The target is a NusG-like N-terminal domain-containing protein. Its site combines a hydrophobic patch, formed by strands and a helix, with nearby loops rich in basic and polar residues.

Target sequence: MIESNKNWYAIYVRSRSEKKVAIELDATGIDYYLPIIRVLKTWSDRKKWIEEPLFKSYIFVNIDQSEFYKAINIPNSVRYISFEGKAVVIPPQQIEAIKYFLEEINPPQVDEMEMKKGMKVEIILGNLTGLKGELIELNGKERVKIRIDVVNKSITLQIPKNKLKVIK

Starting antibody Fv: VH: QVQLVQSGAEVKKPGSSVKVSCKASGGSFSFTTIHWVRQAPGQGLEWMGEIMVILGFTDYNQRFKGRVTITADESTSTAYMELSSLRSEDTAVYYCARTAWSSGVDAMDIWGQGTLVTVSS VL: DIVMTQTPLSLSVTPGQPASISCRSSQSLVDDGDINWLHWYLQKPGQSPQLLIYEVSYRYSGVPDRFSGSGSGTDFTLKISRVEAEDVGVYYCMQDQGRPYTFGQGTKLEIK

Predicted complex (target, then binder):
Amino acid sequence: MIESNKNWYAIYVRSRSEKKVAIELDATGIDYYLPIIRVLKTWSDRKKWIEEPLFKSYIFVNIDQSEFYKAINIPNSVRYISFEGKAVVIPPQQIEAIKYFLEEINPPQVDEMEMKKGMKVEIILGNLTGLKGELIELNGKERVKIRIDVVNKSITLQIPKNKLKVIK
Amino acid sequence: QVQLVQSGAEVKKPGSSVKVSCKASGGSFSFTTIHWVRQAPGQGLEWMGEIMVILGFTDYNQRFKGRVTITADESTSTAYMELSSLRSEDTAVYYCARTAWSSGVDAMDIWGQGTLVTVSS
Amino acid sequence: DIVMTQTPLSLSVTPGQPASISCRSSQSLVDDGDINWLHWYLQKPGQSPQLLIYEVSYRYSGVPDRFSGSGSGTDFTLKISRVEAEDVGVYYCMQDQGRPYTFGQGTKLEIK
């Protein structure tokens, strides 16, 4: 069994250099994560998607000891986030939580299918993935109420549309 | 509805510490940054520091020189600010405020009601 | 630290008349793109601050369209097209371009 010696760390970077540092990390072959939020902005008489780092001045790297010096020497990298003089190891679960959050706020578009009351649906994201139910109420553009039938009971949930798919 | 509810007013002696709580409800706590801002009587607003809740990363205004400690407890959706070595100049209303990681608004959009801390001998 | 300077520090306005508040930063607040990290807050008497305008010109949810913001770089302006009684309070500009985040001194708006 080969066990990875890599850990997640956060690097503090110069403001507005997050994407530049990400490009250099990628070119260097270092495993990295730059969380990006997509924001739709109204500019003049049109809409434009803007992609921005979720955290100003932070980028995450998954590195071993041999990569430690190389990662911080990327131009515009300032320091590792440290406690008591030692770089903080970030639990992978926290990285996954950030990825999950971004899926919640930047969902896949459901442009080709209108949701209507009575449709069969399946939860496709989150802790309830795989549960099937019926759409019982439309609560605006972003959330719906579904009914899930379990043994001898029905449970009603309000759930974002992007956590569902319609099934035949 | 999103709310931040702070602990009650406190009266403290110089040299002691105060710990103010800020409880969030009605929205995500983990995917926010909680800020602490104070306002001395008749004065403006002063940013003290912040905590990125999910990761526990903090940044502090150096004016407080290690006297401020900000923490968060995700299980209770509560942030804390502790100010040590209190002086009479620390008499102020202390606010918590959040920056939501929601679409497009990267600013302190929800504020607590404020906590008056009075430091007197 | 980035110093934020507001003018005027006090403003007395007849209801229905316009008001204008200036904010100047000691350093540019614009990033590589088009974003200027400048926000406006209102603190009504006895209340917590509330967000009015973020990123220079975007009105926060529920803020009336008589409030508008403009500017770039180091010079920014908040305008109220027609002042109403509910607009009284202290207005602060605030930057989050660089830590520590800083506020202007405040501009007190009063009704004549």
């Amino acid at each position: 069994m080969i066990e990875s010696n890599k850990n997640w760390y956060a690097i503090y970077v110069r403001s507005r250099s997050e994407k530049k540092v990400a490009i250099e990390l990628d070119a260097t072959g270092i495993d990295y994560y730059l969380p990006i939020i997509r924001v739709l902005k109204t500019w003049s008489d049109r809409k434009k998607w803007i992609e921005e780092p979720l955290f100003k001045s932070y980028i995450f790297v998954n590195i071993d000891q041999s990569e430690f010096y190389k990662a911080i020497n990327i131009p515009n990298s300032v320091r590792y986030i440290s406690f008591e003089g030692k770089a903080v190891v970030i639990p992978p679960q926290q990285i996954e939580a950030i990825k999950y959050f971004l899926e919640e706020i930047n969902p896949p578009q459901v442009d080709e299918m209108e949701m209507k009351k009575g449709m069969k649906v399946e939860i496709i994201l989150g802790n309830l993935t795989g549960l099937k139910g019926e759409l019982i109420e439309l609560n605006g553009k972003e959330r719906v109420k579904i009914r899930i039938d379990v043994v001898n009971k029905s449970i009603t949930l309000q759930i974002p549309k992007n956590k569902l798919k319609v099934i035949k | 509805q999103v709310q931040l509810v702070q602990s009650g007013a406190e009266v403290k002696k110089p040299g002691s510490s105060v710990k103010v709580s800020c409880k969030a409800s009605g929205g995500s706590f983990s995917f926010t940054t909680i800020h602490w801002v104070r306002q001395a009587p008749g004065q403006g607003l002063e940013w003290m520091g912040e905590i990125m809740v999910i990761l526990g990363f903090t940044d502090y205004n150096q004016r407080f020189k290690g006297r401020v400690t900000i923490t968060a407890d995700e299980s209770t959706s509560t942030a804390y600010m502790e100010l040590s070595s209190l002086r009479s100049e620390d008499t102020a209303v202390y606010y918590c405020a959040r920056t939501a990681w929601s679409s497009g608004v990267d600013a302190m959009d929800i504020w607590g009601q404020g906590t008056l801390v009075t430091v007197s001998s | 630290d980035i110093v934020m300077t507001q003018t005027p520090l006090s403003l007395s306005v007849t209801p229905g008349q316009p008001a204008s508040i200036s904010c100047r930063s000691s350093q540019s607040l614009v990033d590589d793109g088009d974003i200027n990290w400048l926000h406006w807050y209102l603190q009504k008497p006895g209340q917590s601050p509330q967000l009015l305008i973020y990123e220079v010109s975007y009105r926060y949810s529920g803020v009336p369209d008589r409030f508008s913001g403009s500017g770039s770089g180091t010079d920014f302006t908040l305008k109220i097209s027609r002042v109403e009684a509910e607009d009284v309070g202290v207005y602060y500009c605030m930057q989050d371009q660089g830590r520590p985040y800083t506020f202007g001194q405040g501009t007190k708006l009063e009704i004549k």

Numbering runs sequentially along each chain, and antibody residues are marked heavy-chain or light-chain. Every structure and every effect on binding here is a computational prediction, with nothing measured.

## Trial 1: heavy-chain F57A

Heavy-chain F57, in CDR-H2, rests against target A10, Y58, I81 and I90. What happens when F57A removes its ring?

The variant is predicted to bind far worse than the start, and it cannot be placed reliably on the target. The ring probably anchors the loop in this hydrophobic patch.

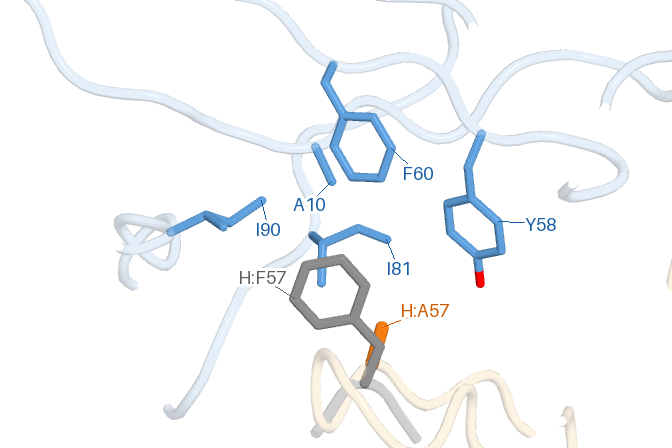
Heavy-chain F57A, with the old side chain gray, the new one orange, and target A10, Y58, I81 and I90 blue. Here and below, any dashes link polar atoms that lie close in one sampled model; the discussion ignores those that don't recur across predictions.

## Trial 2: heavy-chain F31D

In CDR-H1, heavy-chain F31 lies against target A97 and F101. How does F31D fare beside this helix?

It ranks worse than the start. No dependable binding geometry emerges, but a carboxylate is plausibly a poor partner for these nonpolar side chains.

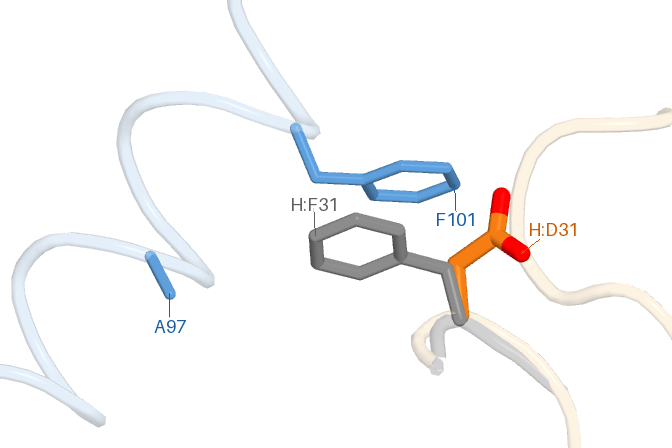
Heavy-chain F31D, overlaid on the earlier design's pose, beside target A97 and F101.

## Trial 3: light-chain Q97Y

Light-chain Q97, in CDR-L3, only grazes target S15 and R16. What does Q97Y do?

Predicted binding improves, making this the best design so far. The tyrosine lies against target R16 and makes a backbone hydrogen bond to S15, while light-chain D96 gains one to R16. The broad ring may help seat the loop against the arginine.

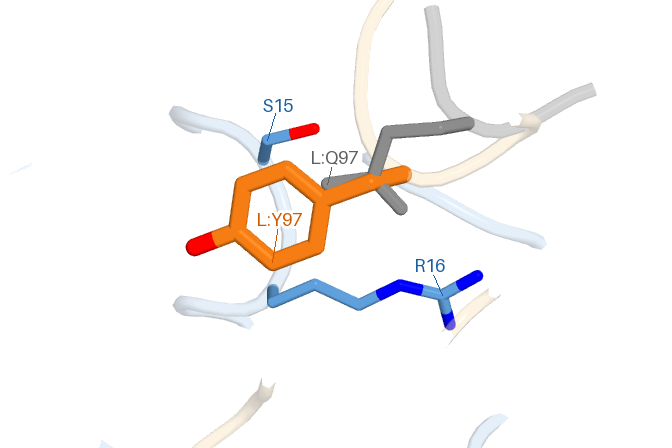
Light-chain Q97Y beside target S15 and R16.

## Trial 4: heavy-chain W101R/light-chain G33D

Heavy-chain W101, in CDR-H3, covers target L54, F55 and F101, while light-chain G33, in CDR-L1, has no steady partner. What follows when W101R/G33D puts a charge at each?

The pair ranks better and is carried forward. The arginine forms a salt bridge with target E52, hydrogen-bonds to the P53 backbone and touches L54. The aspartate pairs with target K19 and rests on I50. Elsewhere, heavy-chain I54 trades its backbone bond to target Q94 for contact with F55. Complementary charges may explain the gain, but neither mutation can be credited alone.

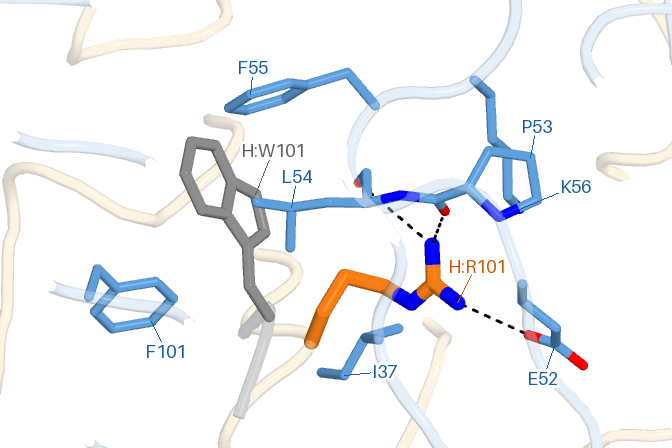
Heavy-chain W101R among target E52, P53, L54, F55 and F101.

## Trial 5: heavy-chain F31V/T58L

Heavy-chain F31 now contacts target I98 and F101, and heavy-chain T58, in CDR-H2, brushes target Y58. How do the aliphatic side chains of F31V/T58L compare?

They rank far worse and are dropped. The valine reaches only target F101, the leucine remains marginal, and heavy-chain R101 comes near the like-charged target R16. Reduced helix coverage would fit trial 2, although the leucine may share the blame.

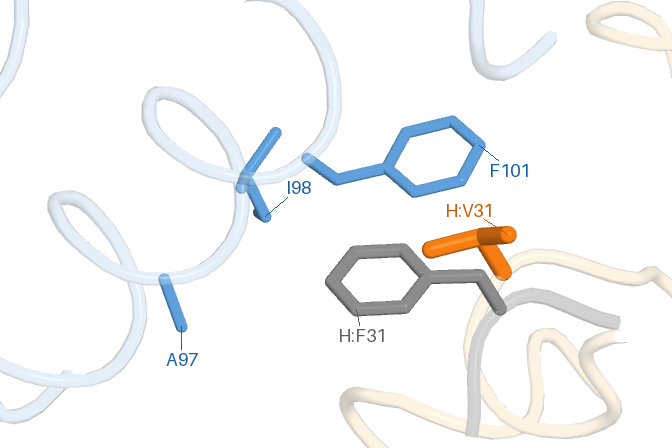
Heavy-chain F31V beside target A97, I98 and F101.

## Trial 6: light-chain Y58H/Y97Q

Light-chain Y58, in CDR-L2, hydrogen-bonds to the target T42 backbone. Light-chain Y97 now meets target R16 through both packing and a backbone bond. What comes of replacing both with Y58H/Y97Q?

Predicted binding is about the same, and the tyrosines stay. The histidine skims target T42, the glutamine hydrogen-bonds to R16, and light-chain D34 gains a salt bridge with target R46. These new bonds might offset undoing trial 3, but the two mutations' effects cannot be separated.

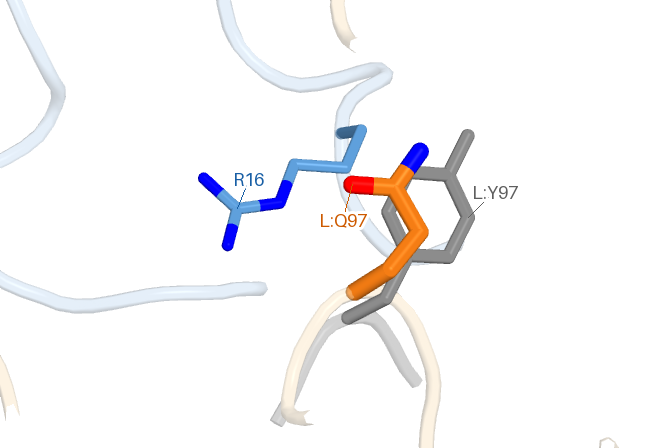
Light-chain Y97Q next to target R16.

## Trial 7: heavy-chain S102E

Heavy-chain S102, in CDR-H3, sits against target F101. Where does the longer, acidic S102E rank?

It ranks better and joins the best design so far. The glutamate makes only light contact with target F101 and I105, which does not explain the gain.

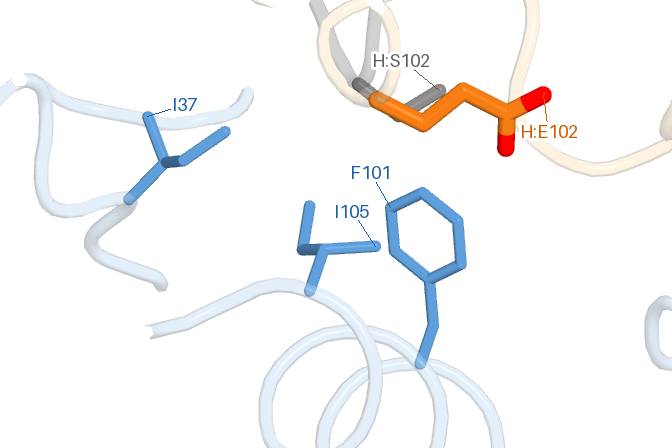
Heavy-chain S102E near target I37, F101 and I105.

## Trial 8: heavy-chain R101H

Heavy-chain R101 touches target I37 and L54, pairs with E52 and bonds to the P53 backbone. What does R101H change?

The ranking holds about level, so arginine remains. Histidine lacks the salt bridge but keeps both nonpolar contacts and hydrogen-bonds to the target L54 backbone. The charge pair therefore seems dispensable.

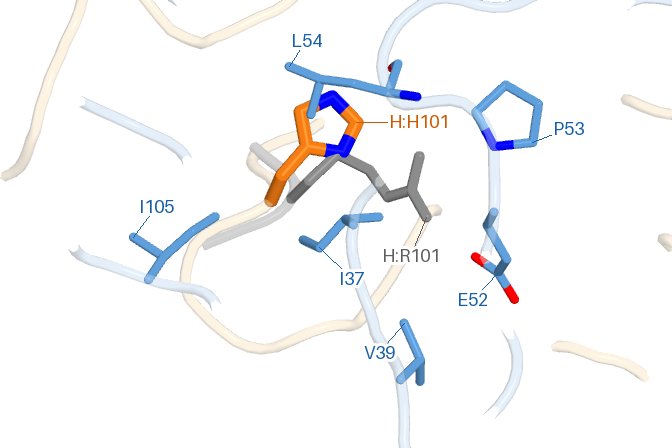
Heavy-chain R101H among target I37, E52, P53 and L54.

## Trial 9: light-chain G98D

Light-chain G98, in CDR-L3, hardly reaches target S15. What happens when G98D gives it a side chain?

This variant is predicted to bind better, and the mutation is kept. Aspartate rests against target S15 and hydrogen-bonds to it, probably turning a glancing approach into a specific polar contact.

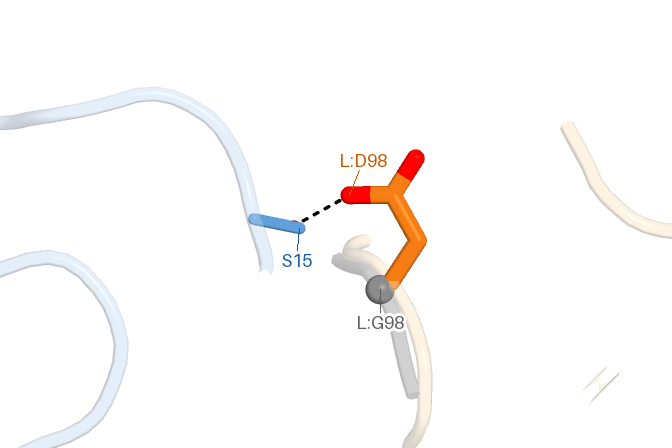
Light-chain G98D beside target S15.

## Trial 10: heavy-chain F57D

Heavy-chain F57 still lies among target A10, Y58, I81 and I90. How does an acid fare here, as F57D?

It ranks far worse, and phenylalanine stays. Aspartate forms a salt bridge with target R79, hydrogen-bonds to Y58 and touches I81, but loses A10 and I90. Together with trial 1, this suggests that filling the hydrophobic patch matters more than adding polar bonds.

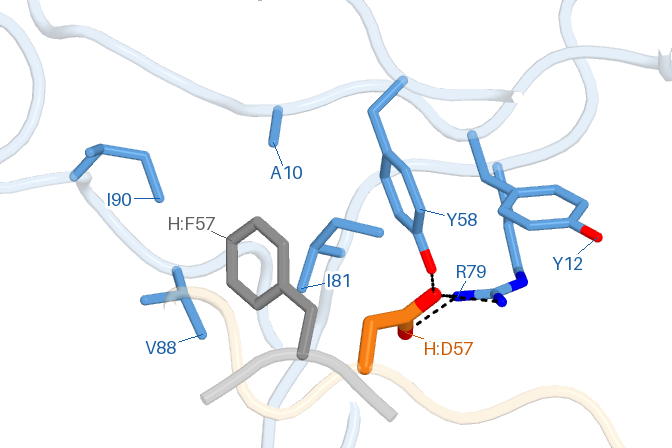
Heavy-chain F57D among target A10, Y58, R79, I81 and I90.

## Trial 11: light-chain Y97I

The ring of light-chain Y97 lies against target R16. What if Y97I puts a branched aliphatic group there?

Predicted binding is far worse, so the mutation is set aside. Isoleucine still touches target R16, but its backbone bond goes to S15, and that of light-chain D96 moves from target R16 to K56. Branching near the backbone, which tyrosine and glutamine lack, may distort the loop, though the contacts hardly explain so large a drop.

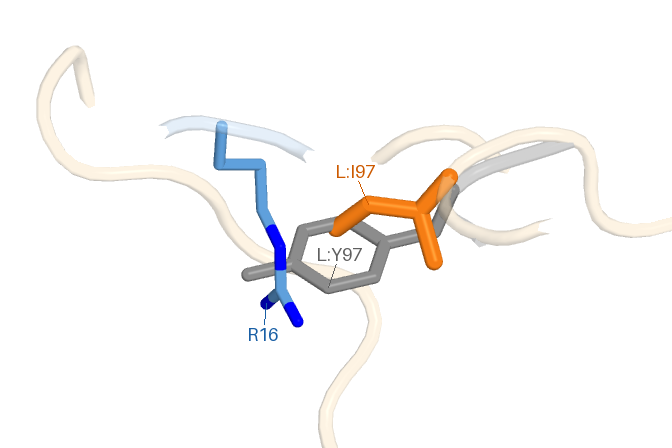
Light-chain Y97I next to target R16.

## Trial 12: light-chain Y97D

Light-chain Y97 offers target R16 a neutral ring and a backbone bond. How does the negative charge of Y97D compare?

The variant ranks worse, leaving tyrosine in place. Aspartate forms a salt bridge with target R16 and a backbone bond to S15. However, heavy-chain R101 and D106 lose their salt bridges with target E52 and K56, respectively. The local pairing apparently comes at a cost to the surrounding network.

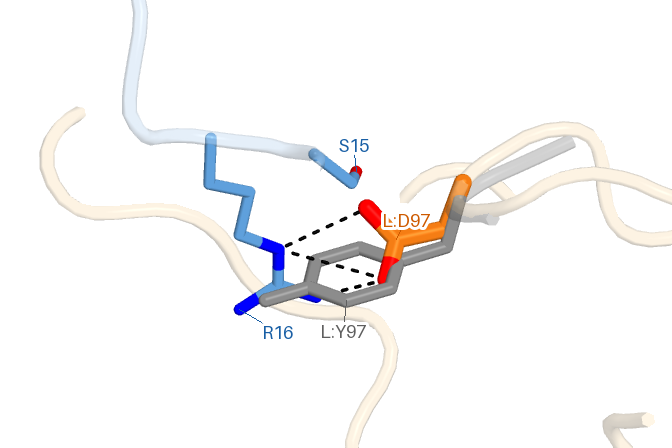
Light-chain Y97D beside target S15 and R16.

## Trial 13: light-chain D98R

Light-chain D98 touches and hydrogen-bonds to target S15. What does reversing its charge with D98R do?

The design is predicted to bind worse, so aspartate is retained. Arginine gives up target S15 and sits near R14, where repulsion probably adds to the cost of the lost bond.

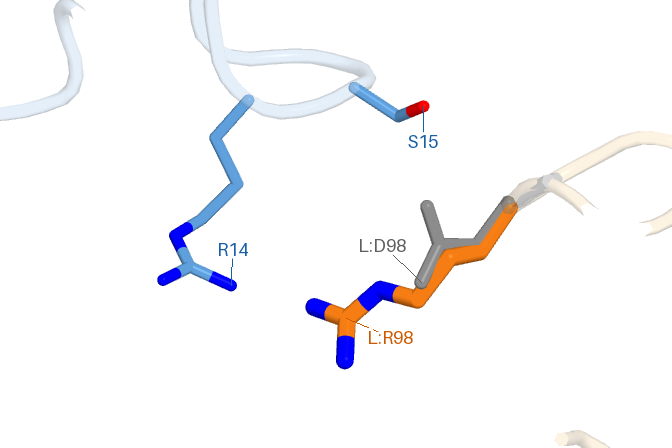
Light-chain D98R near target R14 and S15.

## Trial 14: light-chain R99Y

Light-chain R99, in CDR-L3, hydrogen-bonds to target Y12, S57 and the K56 backbone. What is the effect of R99Y?

It ranks far worse and is discarded. Tyrosine leans on target Y12 but makes none of those bonds, and heavy-chain D106 loses its salt bridge with target K56. Arginine's ability to donate hydrogen bonds in several directions probably holds this region together.

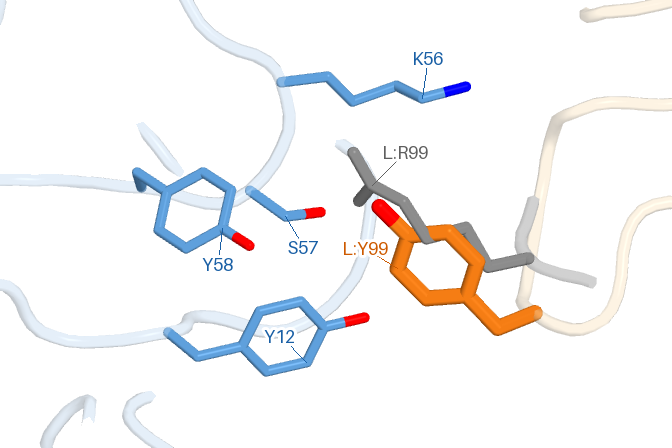
Light-chain R99Y among target Y12, K56, S57 and Y58.

## Trial 15: heavy-chain R101Y

Heavy-chain R101 combines packing against target I37 and L54 with bonds to E52 and P53. How does the aromatic R101Y fare?

Predicted binding is essentially unchanged, and arginine stays. Tyrosine covers target L54, F55 and F101, as tryptophan does in the start. That packing may compensate for the lost polar bonds.

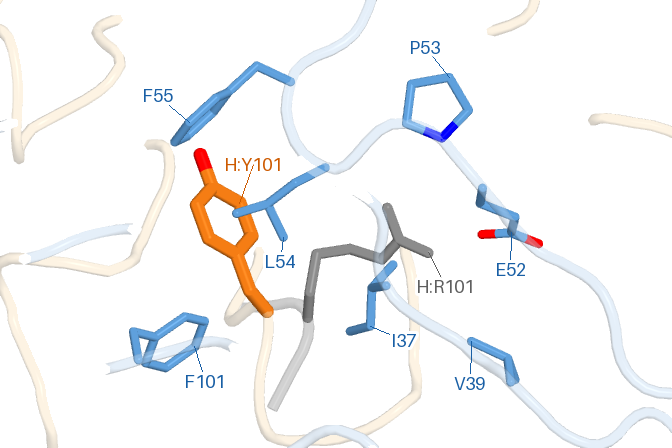
Heavy-chain R101Y among target E52, L54, F55 and F101.

## What the predictions favor

The best design overall comes from trial 9 and is predicted to bind far better than the start. It carries heavy-chain W101R/S102E and light-chain G33D/Q97Y/G98D.

Final sequence: VH: QVQLVQSGAEVKKPGSSVKVSCKASGGSFSFTTIHWVRQAPGQGLEWMGEIMVILGFTDYNQRFKGRVTITADESTSTAYMELSSLRSEDTAVYYCARTARESGVDAMDIWGQGTLVTVSS VL: DIVMTQTPLSLSVTPGQPASISCRSSQSLVDDDDINWLHWYLQKPGQSPQLLIYEVSYRYSGVPDRFSGSGSGTDFTLKISRVEAEDVGVYYCMQDYDRPYTFGQGTKLEIK

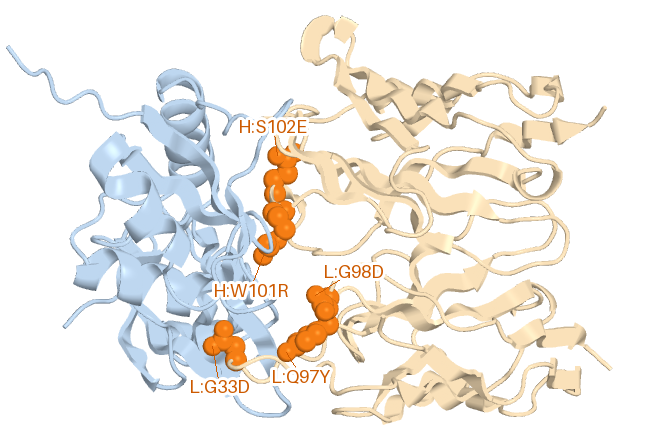
The final complex, with the target pale blue, the antibody pale orange and side chains that differ from the start as orange spheres.

On the hydrophobic side, the predictions favor phenylalanine at heavy-chain 57, against target A10, Y58, I81 and I90, and probably at heavy-chain 31, against the helix. Heavy-chain 101 accepts arginine, histidine or tyrosine, all of which touch target L54. Glutamate is preferred to serine at heavy-chain 102, for unclear reasons.

Along the polar loops, they favor tyrosine at light-chain 97 against target R16, although glutamine ranks similarly alongside light-chain Y58H. They also favor aspartate at light-chain 98 for target S15, and arginine at light-chain 99 for target Y12, K56 and S57. Aspartate at light-chain 33 complements target K19, but is supported only as part of a pair.

The predictions argue against small or acidic replacements for the two phenylalanines, isoleucine or aspartate at light-chain 97, positive charge beside target R14, and giving up the hydrogen bonds of light-chain R99. They also disfavor a new salt bridge when it costs hydrophobic packing or disrupts the neighboring polar network.